The target was a cysteine desulfurase from Lactobacillaceae, represented by a sequence that may cover only one domain of the protein. Its binding site lay mainly on helices and neighbouring loops, where acidic and basic side chains surrounded an exposed tyrosine.

Target sequence: MAYGQKAKLQGDTRTFELSPEIKRYSLRDVGFVESKGGKFTLERSLDPNSPYNQGFKFKMTVTSALDGFKMVTTTANGIKEVNVFKGNNAETHIEQLNYILKDLMDHNIIVEE

Starting antibody Fv: VH: QVQLQESGPGLVKPSETLSLTCTVSGFSVRSSSWHWVRQAPGKGLEWLGVIYIKGNTDYNTPFTSRLTISVDTSKNQFSLKLSSVTAADTAVYYCARTKSGPLLHWGQGTLVTVSS VL: EIVLTQSPDFQSVTPKEKVTITCRASQSVNNYLHWYQQKPDQSPKLLIKHTSKLASGIPSRFSGSGSGTDFTLTINSLEAEDAATYYCQQNFDRILTFGQGTKLEIK

The predicted pose of the binder on its target:
């Protein structure tokens, strides 16, 4: 997945953009970790009750210049992109995803198109 | 209105642990990032560290082995522990709050003296 | 660590005059530079955020400018109540730092 100005998760109808008001400290506030290369990465579980970190994850990465991002929902090991809007546990995954996305919007990190 | 109030002993013996609590009014301690800043008598401001909304911390480099910042959500408080203190740790200690930016709300400060 | 160096360390000023205080960063902090006022025996008070934005309730005689590494706090028409120590501070980096302070006294 390449960095871009817009992102849409597999199976989602919503498109998100990086907020023009994005700040480095806001990324730290919501739990992004800055790499040695200056990129910011957030990983959050979509299965809060899953033992041994077995559930699906949300991952978002922002460029060091805060001018590009990508987001994806994946398997627990982060290798395979998944559609969290389908399957037996979709209701739980969507609820957790929506909390994460709301937190990002409340902190002026992303906006919904 | 946000109010922050530092509390703790004003006198701590060398080599012991300095322990302070900041009591938060007007906001949930879970809704912001919380900082500790100190000021030695007649000197400038020195940032010590922060605890973020998600519970992770960042500490200023000289303090990484001695400093712990933590949150008690049941008491709406956050705290500082600084181990192995010396006279150089004598200062006014401030707790402070950020919301989307710089340090906006500050406590009144409390003087901690490290002396035998 | 990003070092902030203020100039001057202190200044004795006459009321009604214009005062300029500078802050130089050891590396770029973009616009993540803020100014605080601290009066004797008081907590610091935010004056200017993000280089040039006045904090709520701050008189318009205060202004800020600059970018990157060089920043300025200006007081147009100094008042007696402006006698205080002024600090710049950056939060570009996860390790926050303050300048050493500039003390203003009234002649």
């Amino acid at each position: 997945m390449a960095y871009g100005q817009k992102a849409k998760l597999q199976g989602d109808t919503r498109t998100f953009e990086l907020s023009p008001e994005i700040k480095r400290y806001s990324l730290r506030d919501v739990g992004f970790v800055e790499s040695k290369g200056g990129k910011f990465t957030l990983e959050r579980s979509l299965d809060p009750n899953s033992p041994y970190n077995q559930g699906f994850k949300f991952k978002m990465t922002v460029t060091s210049a805060l001018d590009g991002f990508k987001m994806v929902t994946t398997t627990a090991n982060g290798i395979k992109e998944v559609n969290v809007f389908k399957g037996n546990n979709a209701e739980t995954h969507i609820e957790q995803l929506n909390y994460i996305l709301k937190d990002l919007m409340d902190h002026n990190i992303i906006v919904e198109e | 209105q946000v109010q922050l109030q530092e509390s703790g002993p004003g006198l701590v013996k060398p080599s012991e642990t300095l322990s302070l609590t900041c009591t938060v009014s007007g906001f949930s301690v879970r809704s912001s990032s919380w900082h500790w800043v100190r000021q030695a008598p007649g000197k400038g401001l020195e940032w010590l560290g922060v605890i973020y909304i998600k519970g992770n911390t960042d500490y200023n480099t000289p303090f990484t082995s001695r400093l712990t910042i933590s949150v008690d959500t049941s008491k709406n408080q956050f705290s500082l522990k600084l181990s192995s203190v010396t006279a150089a740790d004598t200062a006014v200690y401030y707790c402070a709050r950020t919301k989307s930016g710089p340090l906006l709300h500050w406590g009144q400060g409390t003087l901690v003296t490290v002396s035998s | 660590e990003i070092v902030l160096t203020q100039s001057p360390d202190f200044q004795s000023v006459t009321p009604k005059e214009k005062v300029t205080i500078t802050c130089r960063a050891s590396q770029s902090v973009n616009n993540y530079l803020h100014w605080y006022q601290q009066k004797p025996d008081q907590s610091p008070k935010l004056l200017i955020k993000h280089t040039s934005k006045l904090a709520s309730g701050i008189p318009s005689r205060f202004s800020g400018s600059g970018s990157g590494t060089d920043f300025t706090l200006t007081i147009n028409s100094l008042e007696a109540e402006d006698a205080a120590t002024y600090y710049c501070q950056q939060n570009f980096d996860r390790i926050l730092t303050f300048g050493q302070g500039t003390k203003l006294e009234i002649k």

Structures and outcomes alike were computed, and nothing was measured in a laboratory. Residues are numbered sequentially along each chain; those marked heavy or light belong to the antibody, and all others to the target. Each candidate was built on and compared with the template, meaning the best design up to that point.

In the starting model, light Tyr32, light His50, light Asn91, light Phe92 and light Arg94 gathered around the target's Lys23, Arg24, Tyr25 and Arg28. Heavy Ser33 hydrogen-bonded to Asp29, heavy Tyr52 lay against Arg28, and heavy Lys54 reached Val30 and Asp103.

The first candidate changed heavy serine 33 to tyrosine, heavy isoleucine 53 to lysine and light aspartate 93 to tyrosine, and was expected to be a far weaker binder. The serine had bonded to Asp29, whereas the other two residues only grazed the target. A bulky ring may not fit where that small hydroxyl sat, but no reliable complex emerged, and the three effects could not be separated.

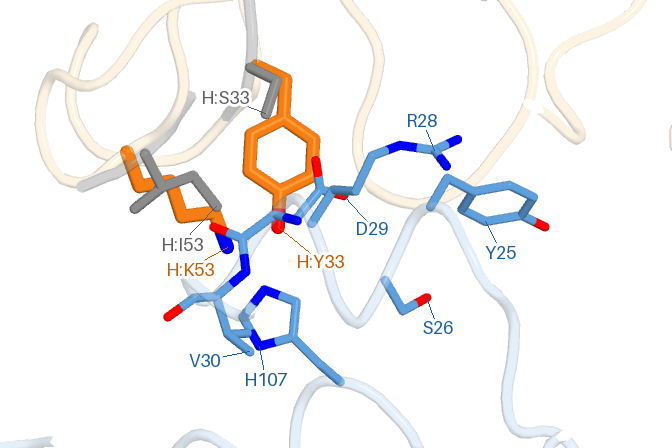
Heavy serine 33 to tyrosine and heavy isoleucine 53 to lysine near Asp29 and His107, with old side chains in gray, new ones in orange and target residues in blue. Each close-up shows one of several predicted models, with close polar atoms joined by dashes; the discussion ignores those that don't recur across predictions.

Mutating light tyrosine 32 to phenylalanine gave a much weaker predicted binder. In CDR-L1, the tyrosine had rested against Lys23, Arg24 and Tyr25 and hydrogen-bonded to the Arg24 backbone. Phenylalanine lacks only the hydroxyl, so the absence of a dependable pose suggested that this bond helped anchor the starting arrangement.

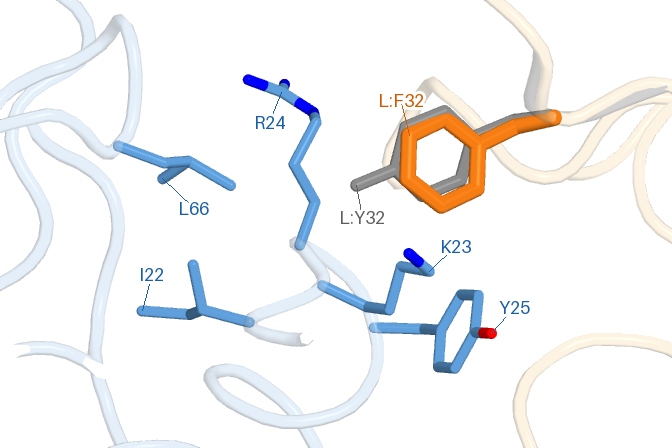
Light tyrosine 32 to phenylalanine beside Lys23, Arg24 and Tyr25.

With light asparagine 91 changed to tyrosine, the candidate was expected to be a weaker binder. Both residues at this CDR-L3 position packed against Tyr25 and bonded to Arg28 through their own backbone. The larger ring thus gained no new partner, while heavy Lys54 lost its contact with Val30, perhaps through a small readjustment across the interface.

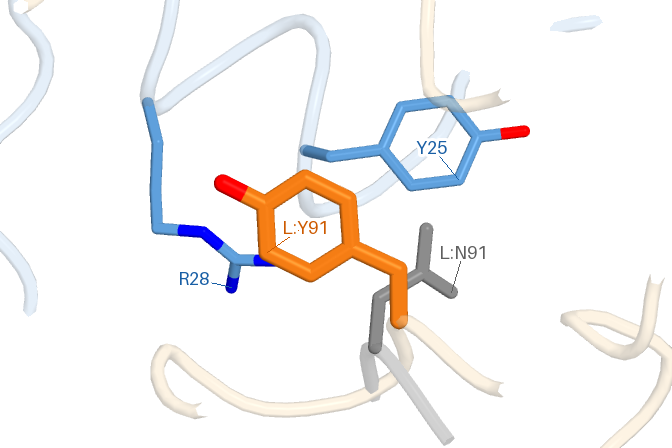
Light asparagine 91 to tyrosine, shown with Tyr25 and Arg28.

Changing heavy tyrosine 52 to tryptophan in CDR-H2 produced a weaker predicted binder. The indole kept the contact with Arg28 and extended to Asp29, which heavy Ile53 now packed against too. These gains did not explain the decline, although covering a carboxylate with nonpolar groups can carry a desolvation cost.

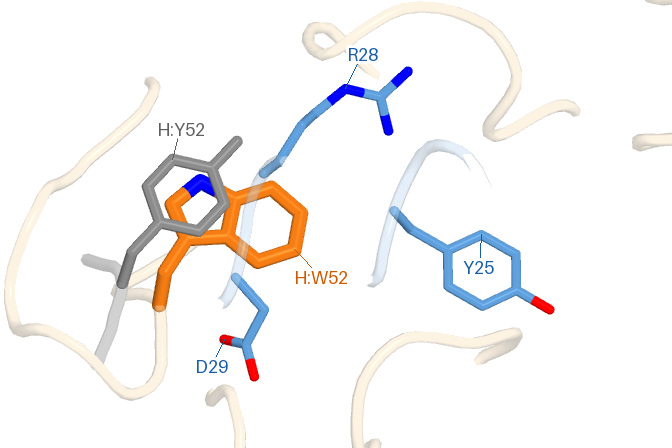
Heavy tyrosine 52 to tryptophan near Tyr25, Arg28 and Asp29.

A candidate combining heavy serine 33 to threonine, heavy glycine 101 to asparagine and light arginine 94 to alanine was expected to bind about as well as the template. Threonine preserved the hydrogen bond to Asp29, asparagine brushed Tyr25 as glycine had, and alanine still touched Arg28, though heavy Lys54 left Val30. The long arginine therefore seemed dispensable in this combination. None of these mutations was carried forward.

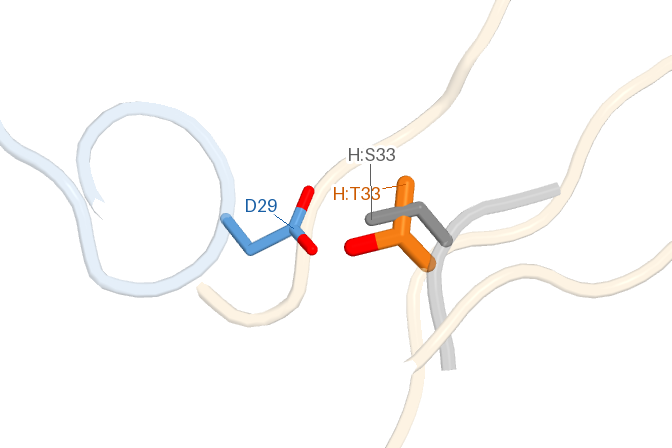
Heavy serine 33 to threonine next to Asp29.

Mutation of light asparagine 91 to histidine was predicted to give a weaker binder. Histidine retained both the packing against Tyr25 and the backbone bond to Arg28, so the contacts offered no explanation. As with tyrosine, a ring may have suited this space less well than the compact amide.

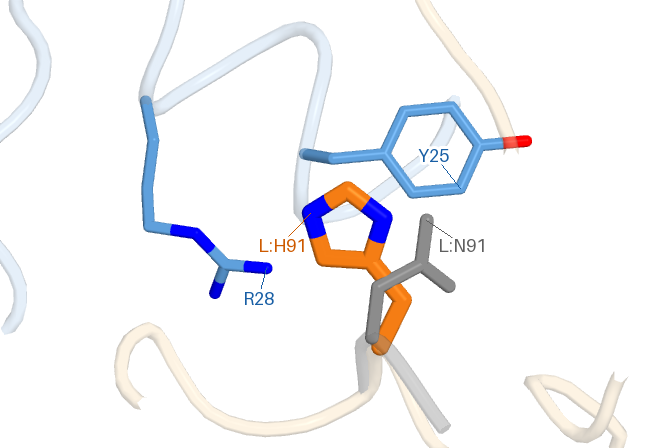
Light asparagine 91 to histidine beside Tyr25 and Arg28.

When heavy lysine 54 was changed to threonine, a far weaker binder was expected. This CDR-H2 lysine had touched Val30 and formed a salt bridge with Asp103, despite lying near the positive Arg44. The candidate could not be placed with confidence, plausibly because a short, neutral side chain supplied neither the reach nor the charge.

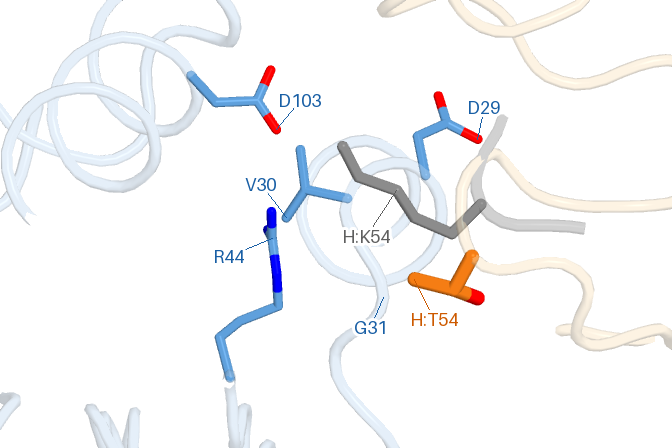
Heavy lysine 54 to threonine among Val30, Arg44 and Asp103.

Together, heavy isoleucine 53 to valine, light asparagine 91 to tyrosine and light phenylalanine 92 to glycine made a much weaker predicted binder, with no trustworthy pose. Light Phe92 had lain against Arg24 while its backbone bonded to Arg24 and Arg28. Glycine would remove that packing and might loosen the loop, but the tyrosine mutation had already been unfavorable alone, so the loss could not be assigned to one change.

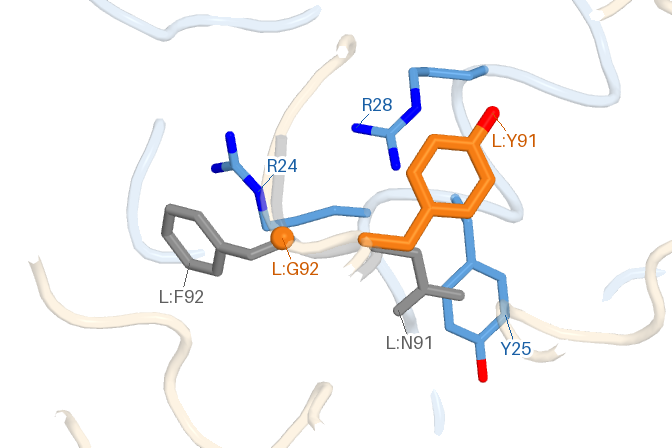
Light asparagine 91 to tyrosine and light phenylalanine 92 to glycine near Arg24, Tyr25 and Arg28.

The candidate carrying light tyrosine 32 to glutamate was expected to be a far weaker binder. No convincing complex was obtained. Glutamate might seem a match for Lys23 and Arg24, but it offers no aromatic face and, like phenylalanine, cannot donate the hydrogen bond that tyrosine probably made to the target backbone.

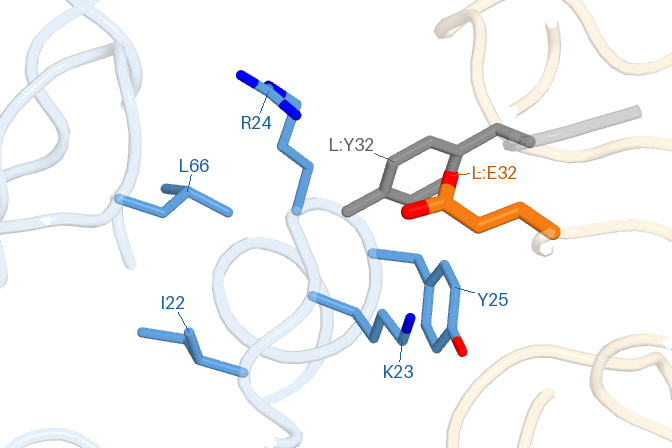
Light tyrosine 32 to glutamate, shown with Lys23, Arg24 and Tyr25.

Changing heavy glycine 101 to serine yielded a stronger predicted binder, which became the template. Like glycine, this CDR-H3 serine only skimmed Tyr25. However, the adjacent heavy Ser100 gained a hydrogen bond to Ser26, while heavy Lys54 lost its contact with Val30. The benefit may have been indirect, with a small but less flexible residue settling the loop against the target.

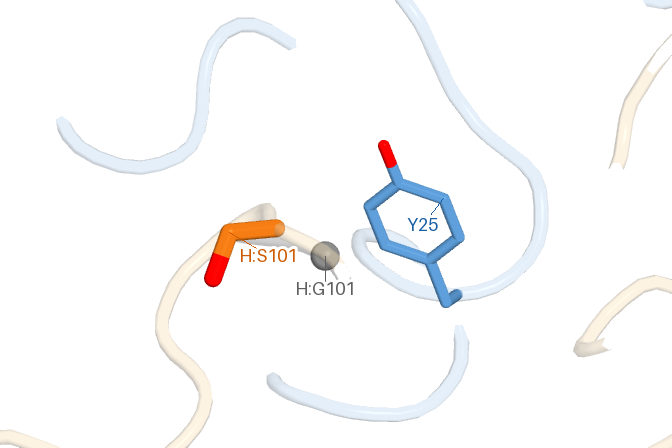
Heavy glycine 101 to serine next to Tyr25.

On this template, heavy lysine 99 to phenylalanine was expected to give a much weaker binder. The lysine had only marginal contact with Asp29 and His107, too little to explain why the candidate lacked a reliable pose. Its positive charge may have mattered near the acidic Asp29 and Asp106, or the ring may have disturbed CDR-H3.

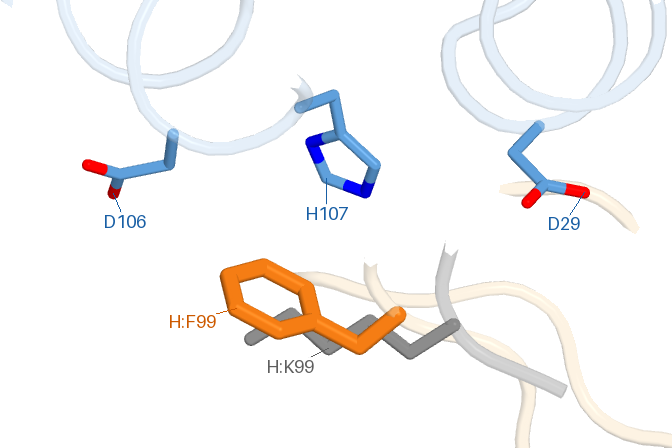
Heavy lysine 99 to phenylalanine near Asp29, Asp106 and His107.

Another candidate changed heavy isoleucine 53 to serine, heavy lysine 54 to aspartate and heavy proline 102 to methionine; it was predicted to be a far weaker binder and had no well-defined placement. In the template, the isoleucine packed against His107, the lysine paired with Asp103 and the proline grazed Tyr25. Reversing the charge opposite Asp103 could have introduced repulsion, although lost packing or altered loop shape may also have contributed.

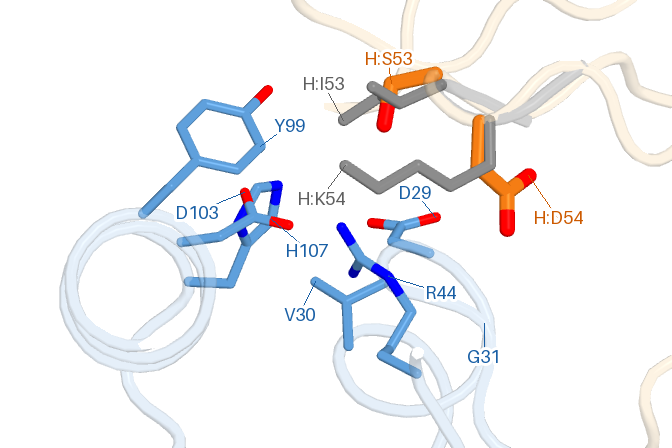
Heavy lysine 54 to aspartate and heavy isoleucine 53 to serine, shown with Arg44, Asp103 and His107.

For heavy serine 100 to proline, heavy proline 102 to isoleucine and light tyrosine 32 to phenylalanine, the expectation was a much weaker binder. Heavy Ser100 had hydrogen-bonded to Ser26, to the His107 backbone and, through its own backbone, to Asp29. Proline has neither a hydroxyl nor a backbone amide hydrogen, and phenylalanine would give up the bond to Arg24. Either loss might account for the failure to model a credible complex.

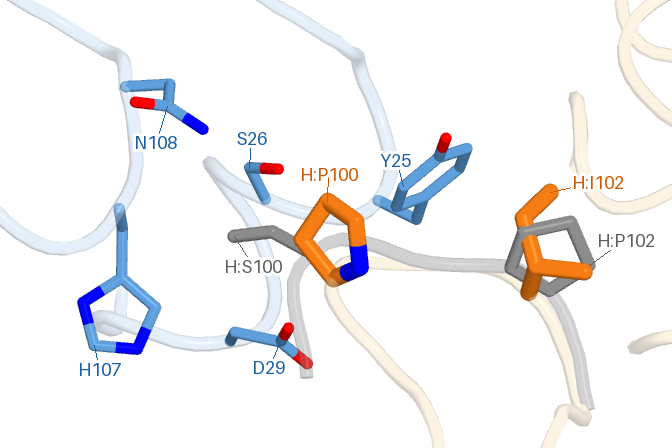
Heavy serine 100 to proline and heavy proline 102 to isoleucine near Tyr25, Ser26, Asp29 and His107.

A candidate combining light tyrosine 32 to phenylalanine, light asparagine 91 to arginine and light arginine 94 to glutamate was expected to be a stronger binder, and all three mutations entered the template. The antibody shifted on the target. Light Glu94 formed a salt bridge with Arg28, where two arginines had previously met. Light Arg91 still packed against Tyr25, but its backbone bond moved from Arg28 to Tyr25. Light Phe32 lay against Glu21 and Lys23, without the former bond to Arg24.

Elsewhere, heavy Tyr52 gained contact with Tyr25, and heavy Ile53 with Asp29 and Val30. Heavy Ser100 lost its backbone bond to Asp29, and light His50 gave up its packing against Lys23 and its bond to Tyr25. The new charge pair was a plausible source of the gain, but no candidate isolated it. Phenylalanine, harmful alone, may have been tolerated because the shifted pose no longer depended on the hydroxyl.

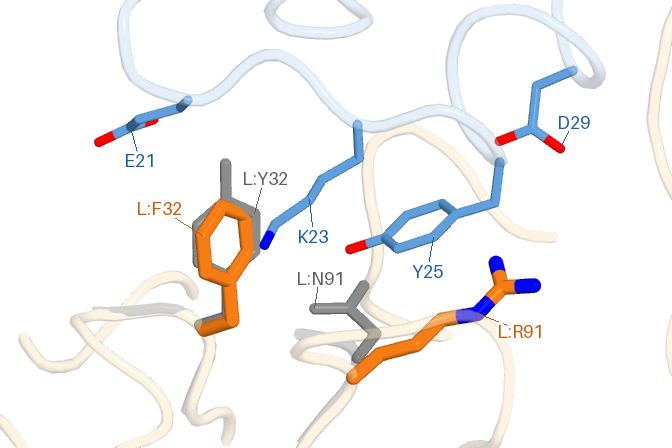
Light tyrosine 32 to phenylalanine and light asparagine 91 to arginine near Glu21, Lys23 and Tyr25, with the earlier antibody superimposed on the new pose.

Mutating heavy isoleucine 53 to arginine, heavy serine 100 to leucine and light arginine 91 to methionine gave a far weaker predicted binder. In the shifted template, the isoleucine covered Asp29, Val30 and Gly31, the serine touched His107 and bonded to Asn108, and the arginine lay against Tyr25. Each mutation exchanged polar for nonpolar character or the reverse, and with no dependable pose their individual costs remained unknown.

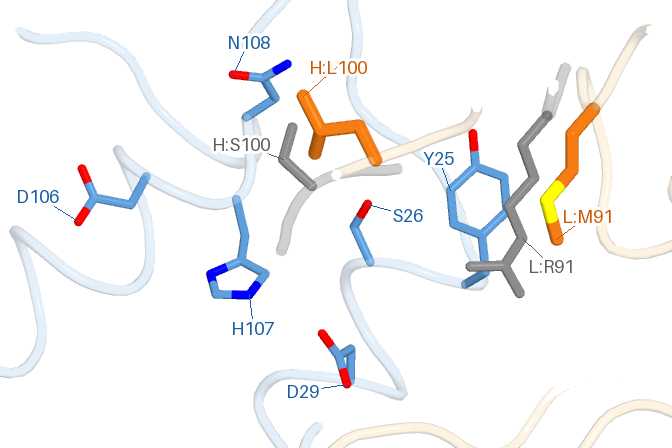
Heavy serine 100 to leucine and light arginine 91 to methionine beside Tyr25, His107 and Asn108.

With heavy serine 33 to tyrosine, heavy isoleucine 53 to tyrosine and heavy lysine 99 to leucine, the candidate was expected to be a much weaker binder, and its placement was uncertain. Heavy Lys99 had by now packed against Asp106 and His107 and formed a salt bridge with Asp106, which leucine could not make. The two added rings may also have crowded Asp29, the hydrogen-bond partner of heavy Ser33.

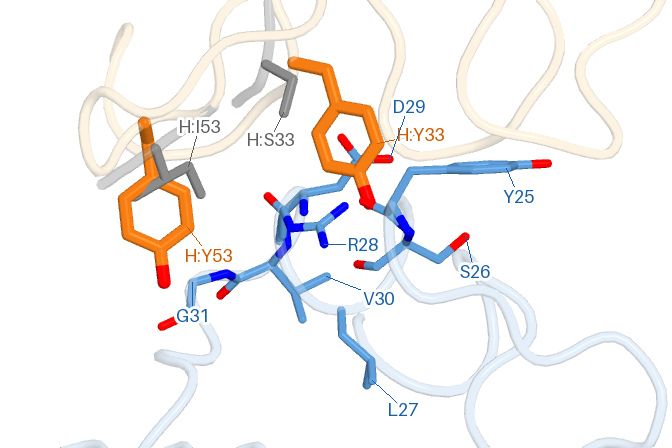
Heavy serine 33 to tyrosine and heavy isoleucine 53 to tyrosine near Asp29, Val30 and Gly31.

Changing light arginine 91 to leucine was predicted to make a far weaker binder. Leucine kept the packing and backbone bond to Tyr25, and light Phe92 gained contact with Lys23, so the contacts did not account for the loss. The arginine's charge may have interacted favorably with the Tyr25 ring or nearby Asp29.

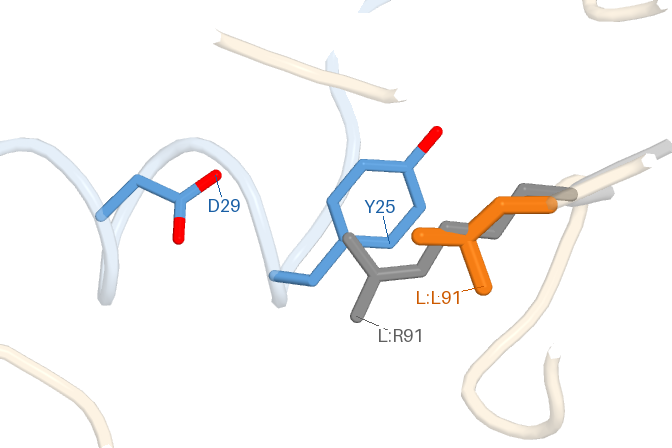
Light arginine 91 to leucine, shown with Tyr25 and Asp29.

The best design overall carried heavy glycine 101 to serine, light tyrosine 32 to phenylalanine, light asparagine 91 to arginine and light arginine 94 to glutamate. Its interface was modelled with confidence, and it was expected to be a far stronger binder than the starting antibody.

Final sequence: VH: QVQLQESGPGLVKPSETLSLTCTVSGFSVRSSSWHWVRQAPGKGLEWLGVIYIKGNTDYNTPFTSRLTISVDTSKNQFSLKLSSVTAADTAVYYCARTKSSPLLHWGQGTLVTVSS VL: EIVLTQSPDFQSVTPKEKVTITCRASQSVNNFLHWYQQKPDQSPKLLIKHTSKLASGIPSRFSGSGSGTDFTLTINSLEAEDAATYYCQQRFDEILTFGQGTKLEIK

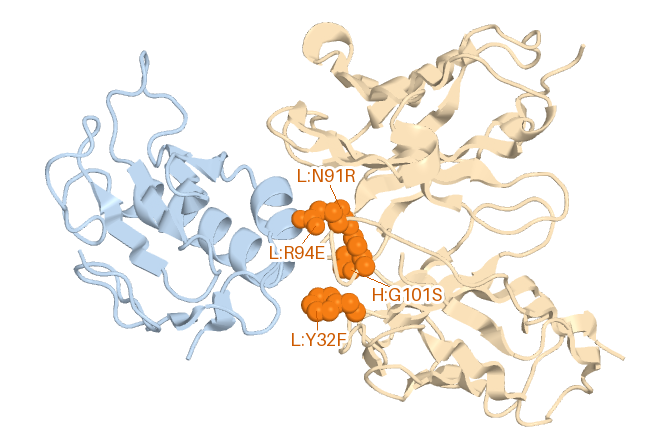
The whole final complex, with the target in pale blue, the antibody in pale orange and side chains that differ from the start as orange spheres.

Taken together, the predictions favored a binder that surrounded Tyr25 and matched the nearby charges, with an acid at light 94 facing Arg28 and a lysine at heavy 99 facing Asp106. Tyr25 was held by heavy Tyr52, heavy Ser101 and light Arg91, where arginine was strongly preferred to leucine. Small hydroxyl side chains suited heavy 33 and heavy 100, which bonded to Asp29 and Asn108 respectively. Heavy Ile53 covered Asp29 to Gly31, and the long heavy Lys54 reached Gly31 and Val33. Light 32 favored an aromatic ring, specifically tyrosine in the starting pose, with phenylalanine accepted only alongside the mutations at light 91 and 94. The predictions argued against removing the positive charges at heavy 54, heavy 99 and light 91, against enlarging heavy Tyr52, and against combinations that put bulky or nonpolar residues in place of the hydrogen-bonding serines.